What makes a nanobody fit a mixed patch on an aminotransferase

How does a small protein hold a surface that is greasy in one place and charged in the next? That is the problem at this site. Strands and loops offer oily side chains, and a neighbouring helix adds more, but lysines and acids are scattered among them. A binder has to bury its nonpolar groups against the right spots, answer the positive charges, and keep its own acids clear of the target's.

The target is a branched-chain-amino-acid aminotransferase from rosids, possibly a single domain of it. Enzymes of this family move amino groups on and off leucine, isoleucine and valine.

The target sequence reads: MVPTVHPSSSSCLTSEADEKYANVNWEELGFTLIPTDYMYVAKCKQGESFSEGKIVPYGDISISPSAGILNYGQGLFEGLKAYRTQVGRITLFRPEQNALRMQMGADRLCMTPPSVDQFVEAVKQTVIANKKWVPPPGKGTLYIRPLLIGSGAVLGIASAPEYMFVVNEIRIYSYS

The binder is a nanobody, a single antibody domain that makes contact mainly through three loops, CDR1 to CDR3. Its residues are numbered straight along the chain.

The starting binder reads: EVQLVESGGGLVQAGGSLRLSCVASGIIIRDHVMAWYRQPPGNERDWVATIQDDDTLEADSVKGRFTVSRDNAKNTLYLQMNSLEPEDTATYYCWDVKSKIWGQGTLVTVSS

Every structure here is modelled, and every verdict on binding is computed from such models; nothing has been measured.

On the target, the oily spots are Tyr38, Ile55, Val56, Pro57, Ile128 and Ala129. The lysines are Lys20, Lys54, Lys124 and Lys131, and the nearby acids include Asp18, Glu48 and Glu52. Each step makes one replacement in the current lead, which changes only when a replacement is predicted to bind better.

Consider CDR2 first. Is D55I a favourable change for binding the target?

Prediction: no, it is unfavourable, by a large margin, and the starting design remains the current lead. The binder's Asp55 forms a salt bridge with the target's Lys131 and also touches Thr14, though it sits near the like-charged Asp18. With isoleucine the model gives no pose firm enough to read. A likely reason is that an oily side chain cannot answer the lysine's charge.

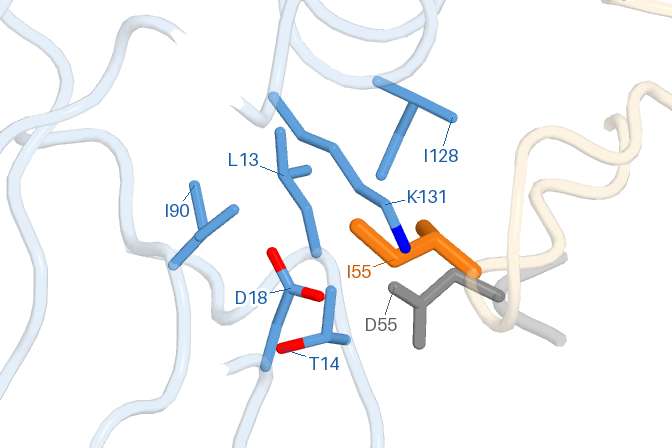
D55I laid onto the earlier pose, old side chain gray, new one orange and target residues blue, including Thr14, Asp18 and Lys131. Dashes in these pictures mark polar contacts in a single prediction; the text goes by what most predictions agree on, which may be fewer bonds.

Now CDR3. True or false: V97F would cost the binder some of its binding to the target.

Prediction: true, and the loss is large, so the lead is unchanged. The binder's Val97 lies against the target's Tyr38, Ile55 and Val56, an oily pocket. Phenylalanine is oily too, yet the modelled interface is no longer dependable. Perhaps the ring is simply too big for the space.

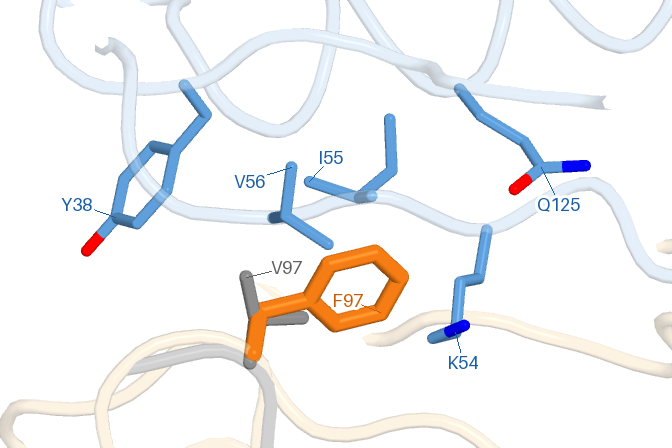
V97F laid onto the earlier pose, with the target's Tyr38, Ile55 and Val56 among the residues drawn.

Before K100E goes on the order sheet, does it hurt binding to the target?

Prediction: no, it helps, and by a large margin; K100E is now part of the current lead. This CDR3 residue touches the target's Pro57 both before and after. Elsewhere, Tyr37 now touches the target's Glu52, the backbone of Trp47 hydrogen-bonds to Glu52, and Gln52 of the binder hydrogen-bonds to the backbone of Ala129. Removing a positive charge near the target's Lys54 may help, but no new salt bridge appears, so the contacts explain the gain only in part.

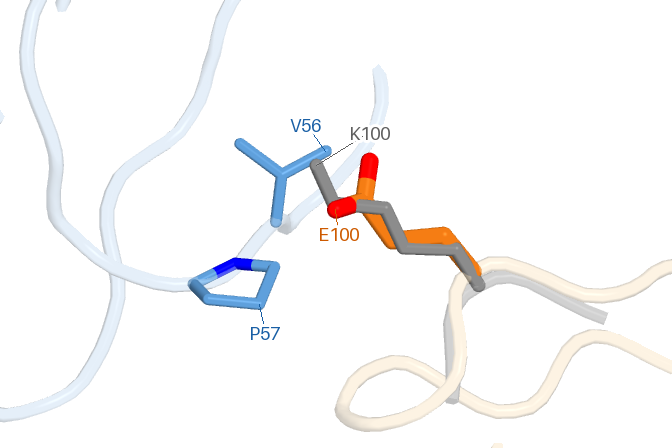
K100E in close-up, with the target's Val56 and Pro57.

In CDR1, is V33I, which adds a single carbon, a favourable change for binding?

Prediction: no, it is strongly unfavourable, and the lead stays as it is. Val33 packs against the target's Tyr38 and Ala129, and isoleucine touches the same two residues. The contacts therefore do not account for the loss; the extra bulk may crowd a tight spot.

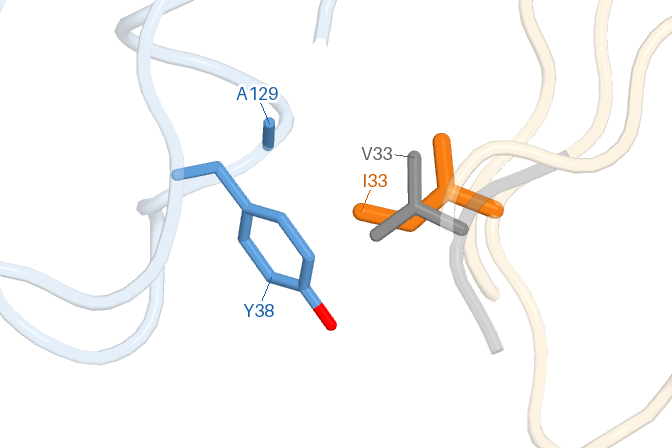
V33I in close-up, with the target's Tyr38 and Ala129.

True or false: I28A, also in CDR1, would cost the binder some of its binding.

Prediction: false; binding is retained at about the same level, and with no gain the lead keeps Ile28. Neither side chain has a lasting contact with the target, which fits the flat result.

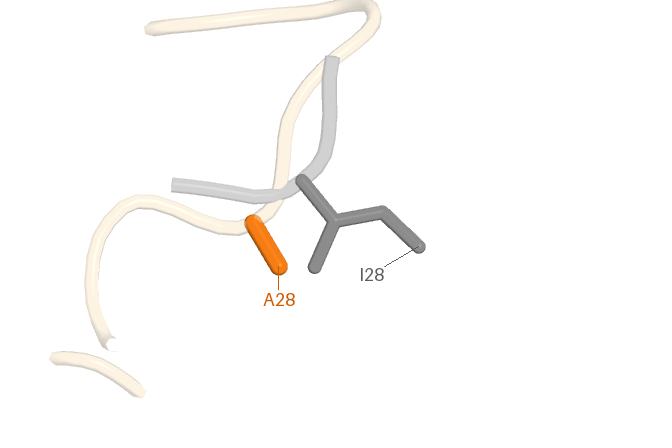
I28A in close-up, where no target residue is close enough to be drawn.

Before L57F is ordered, does this CDR2 replacement hurt binding?

Prediction: yes, binding suffers badly, and Leu57 stays. It rests on the target's helix, against Lys124, Gln125 and Ile128. Once phenylalanine takes its place, the model cannot settle on a trustworthy arrangement. The larger, flat ring probably does not fit where the leucine did.

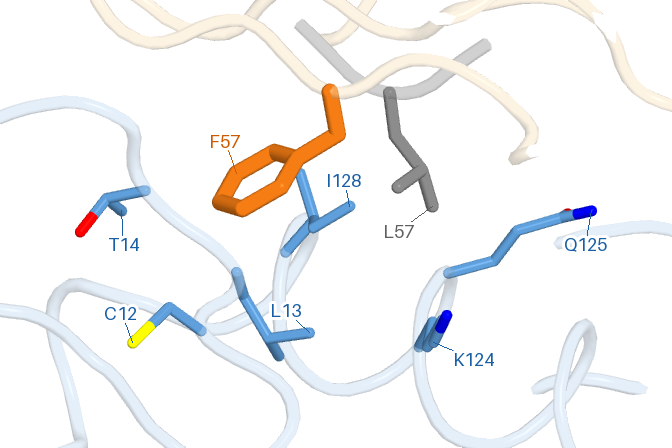
L57F in close-up, with the target's Lys124, Gln125 and Ile128 among the residues drawn.

Back to the pocket in front of CDR3. Is V97L, a smaller enlargement than phenylalanine, favourable?

Prediction: no, it is unfavourable, again by a large margin, and valine is kept. Val97 touches Tyr38, Ile55 and Val56 of the target, while the leucine version yields no pose worth interpreting. Both larger oily side chains fail here, so size looks like the limit.

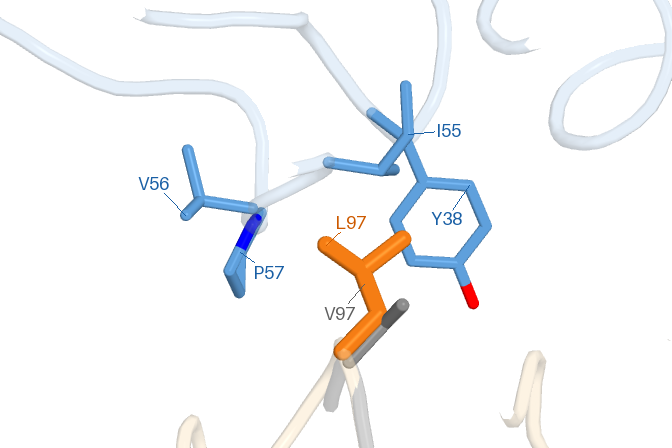
V97L laid onto the earlier pose, with the target's Tyr38, Ile55, Val56 and Pro57.

True or false: W95Q, in CDR3, would cost the binder some of its binding.

Prediction: true, and the cost is large; the lead keeps its tryptophan. Trp95 packs on the target's Lys54 and hydrogen-bonds to the backbone of Ile55. Glutamine holds no steady contact, and the binder's Tyr37 also loses its touch on Glu52 and its hydrogen bond to the backbone of Gly53. Glutamine is polar but lacks the broad aromatic surface, which is probably what is missed.

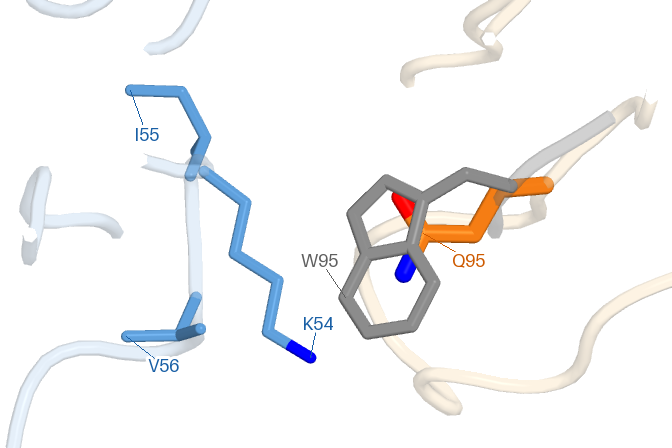
W95Q in close-up, with the target's Lys54, Ile55 and Val56.

Before D53H goes on the order sheet, does it hurt binding?

Prediction: yes, by a large margin, and this CDR2 aspartate remains. Asp53 packs on the target's Lys131; histidine only grazes Lys131 and Glu19. The binder's Gln52 also shifts from Ile128 towards Ala129. The likeliest reason is the loss of a negative charge beside a lysine.

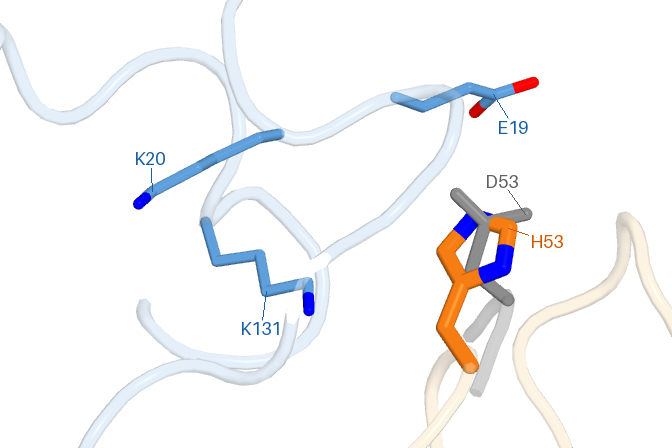
D53H in close-up, with the target's Glu19, Lys20 and Lys131.

Is T50Y, at the edge of CDR2, a favourable change?

Prediction: no, it is strongly unfavourable, and Thr50 is kept. Threonine has only a marginal contact with the target's Gln125. Tyrosine gains much more, packing on Ile55 and Gln125 and hydrogen-bonding to both, yet Trp47 loses its backbone hydrogen bond to Glu52 and Gln52 leaves Ile128. The bulky ring may win its own contacts by disturbing its neighbours.

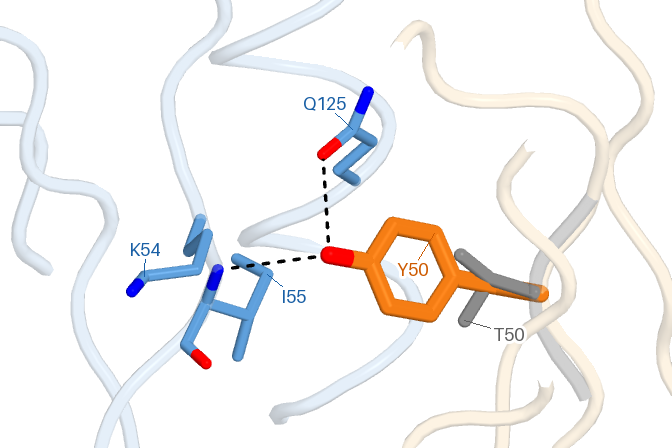
T50Y in close-up, with the target's Lys54, Ile55 and Gln125.

True or false: E100V would cost the binder some of its binding.

Prediction: true, and heavily so; the glutamate gained earlier stays in the lead. Glu100 packs on the target's Pro57, but with valine no reliable pose emerges. An oily side chain could in principle suit a proline, so what is missed may be the negative charge.

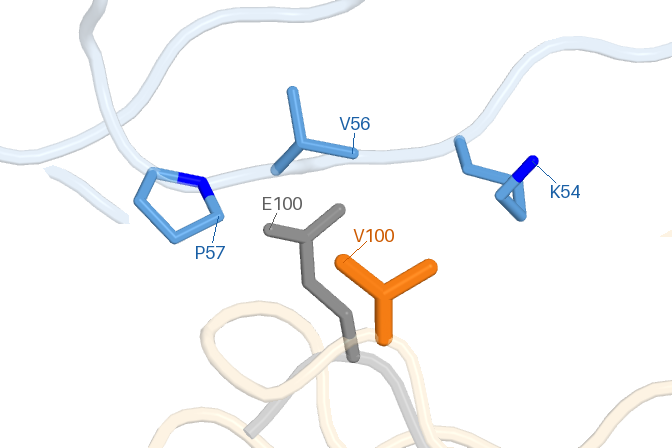
E100V laid onto the earlier pose, with the target's Lys54, Val56 and Pro57.

Before T50H is ordered, does it hurt binding?

Prediction: yes, there is a large loss, and threonine stays again. Histidine packs on the target's Gln125 and Ile128, more than threonine manages, but the backbone hydrogen bond from Trp47 to Glu52 disappears, as it does with tyrosine. Both bulkier rings fail at this position, which suggests that it wants something small.

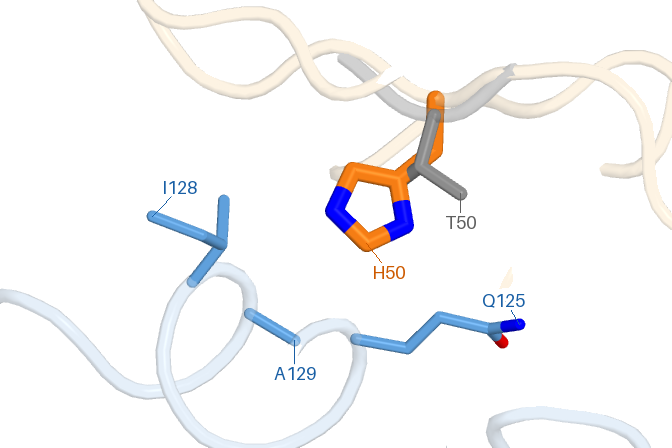
T50H in close-up, with the target's Gln125, Ile128 and Ala129.

Is E100D, which keeps the charge but shortens the side chain, favourable?

Prediction: no, it is unfavourable, by a large margin, and Glu100 remains. Aspartate trades the contact with Pro57 for a salt bridge to the target's Lys54. Meanwhile Trp95 loses its hydrogen bond to the backbone of Ile55, and Trp102 comes away from Lys54. Charge alone is evidently not enough here; side-chain length seems to matter too.

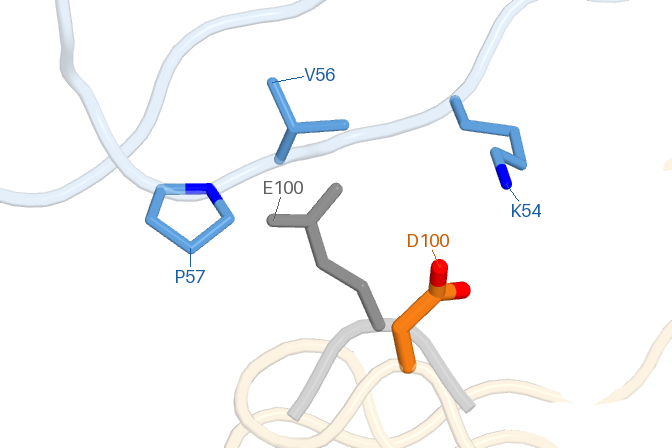
E100D in close-up, with the target's Lys54, Val56 and Pro57.

True or false: D54Q, in CDR2, would cost the binder some of its binding.

Prediction: false; binding is retained, about level with the lead, which keeps Asp54. The aspartate has only a glancing contact with the target's Lys131, and glutamine has none that lasts. Little was at stake, so little changes.

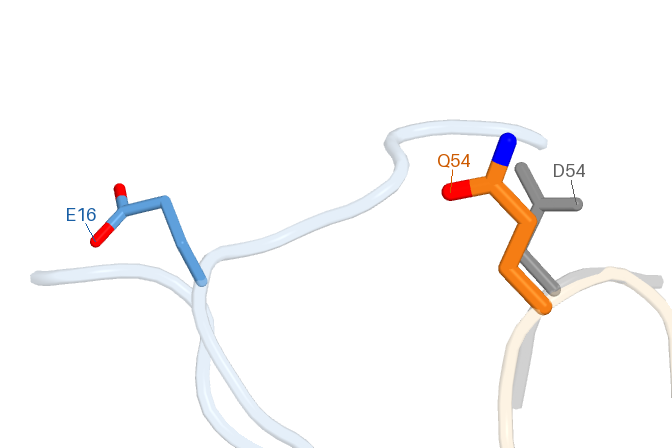
D54Q in close-up, with the target's Glu16.

Before D55P goes on the order sheet, does it hurt binding?

Prediction: yes, severely, and Asp55 stays. Proline still touches the target's Thr14 but loses the salt bridge to Lys131. The binder's Gln52 also gives up its contacts with Ile128, Ala129 and Lys131. As with isoleucine at this position, an uncharged side chain cannot pair with the lysine.

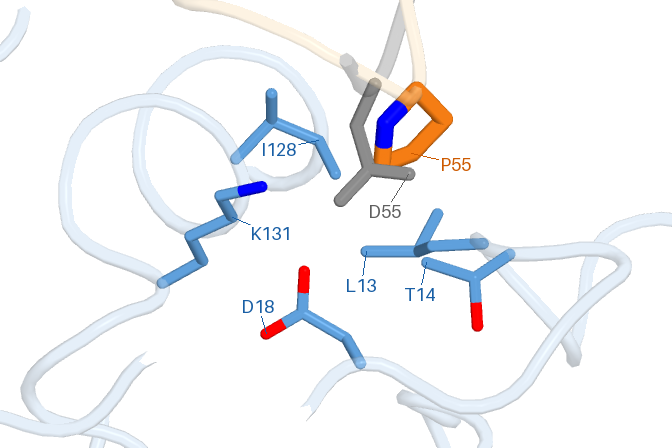
D55P in close-up, with the target's Thr14, Asp18, Ile128 and Lys131 among the residues drawn.

Is Q52V, in the middle of CDR2, a favourable change?

Prediction: yes, it is favourable, a plain gain, and Q52V joins K100E in the current lead. Gln52 packs on the target's Ile128 and Lys131 and hydrogen-bonds to the backbone of Ala129. Valine keeps the packing and gives up the hydrogen bond. An oily side chain probably suits the ground beside Ile128 better than a polar one.

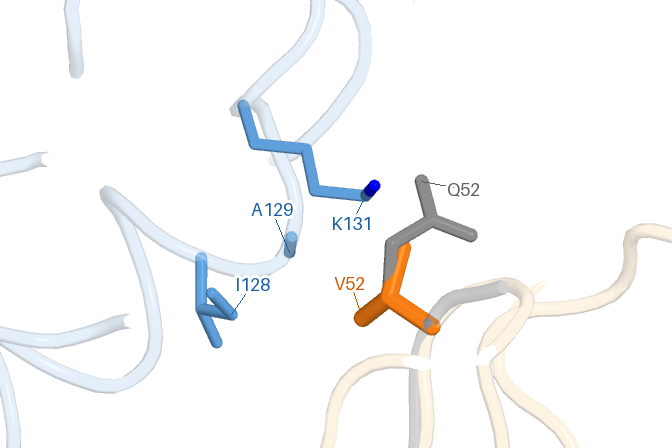
Q52V in close-up, with the target's Ile128, Ala129 and Lys131.

True or false: K98R, in CDR3, would cost the binder some of its binding.

Prediction: false; binding is retained, neither better nor worse, and the lead keeps Lys98. Lysine brushes the target's Pro57, and arginine brushes Pro57 and Tyr38. The charge is the same and the contacts are slight either way.

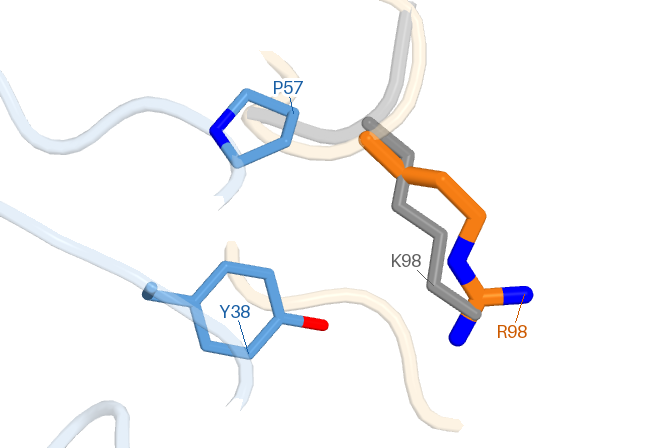
K98R in close-up, with the target's Tyr38 and Pro57.

Before V52A is ordered, does trimming the new valine hurt binding?

Prediction: no, it is essentially neutral, and Val52 stays. Alanine still packs on the target's Ile128 but lets go of Lys131, while Trp47 and Thr50 each gain a hydrogen bond to Gln125. Those gains may offset the lost packing.

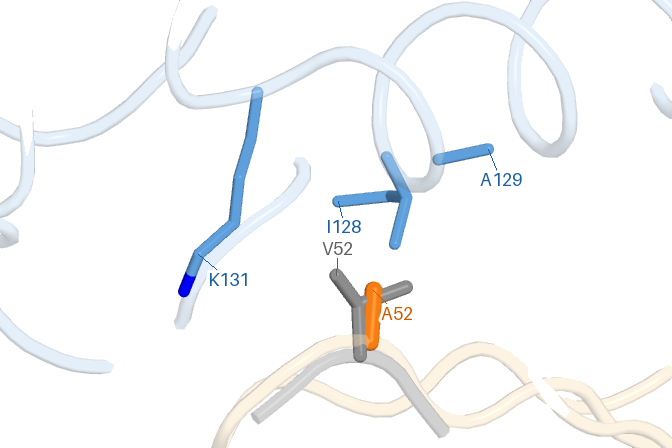
V52A in close-up, with the target's Ile128, Ala129 and Lys131.

The best design overall is therefore the starting nanobody with two replacements, K100E and Q52V, and it is predicted to bind far better than the start.

The final binder reads: EVQLVESGGGLVQAGGSLRLSCVASGIIIRDHVMAWYRQPPGNERDWVATIVDDDTLEADSVKGRFTVSRDNAKNTLYLQMNSLEPEDTATYYCWDVKSEIWGQGTLVTVSS

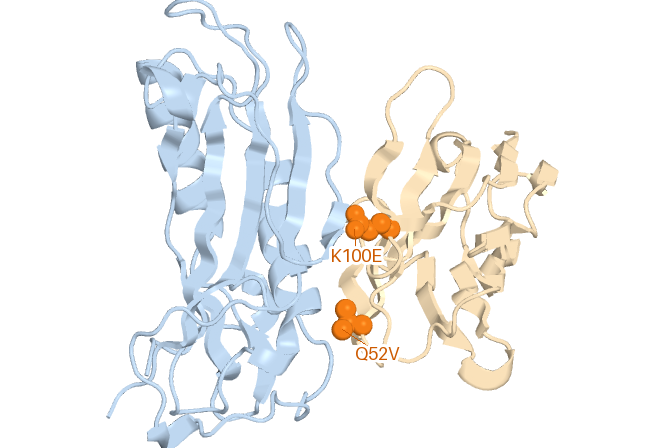
The whole final complex, target pale blue and binder pale orange, with the side chains that differ from the start as orange spheres.

What, then, does this target want from a binder? The predictions favor a compact oily residue, valine, at 33 and 97, facing Tyr38 and its neighbours; every larger side chain tried there does badly. They favor leucine at 57 against the helix, and tryptophan at 95 over Lys54. Near Lys131 they favor aspartate at both 53 and 55, where every replacement tried gives up the negative charge and loses heavily.

Position 100 is the most particular: glutamate is favored over lysine, valine and even aspartate, so both charge and length seem to count, though the contacts do not fully say why. At 52 a small oily side chain is favored, with valine and alanine about equal. At 50 the advice is to stay small, since extra contacts made by a bulky ring do not bring better predicted binding. Positions 28, 54 and 98 tolerate the single replacement tried at each, so they offer room for other needs.

Tyr37, Trp47 and Trp102 of the framework also touch the target but are never varied, so their importance remains open. The same holds for the binder's Glu44 and Asp46, which sit close to the target's acids Glu48 and Glu52 and would be sensible places to ask the next question.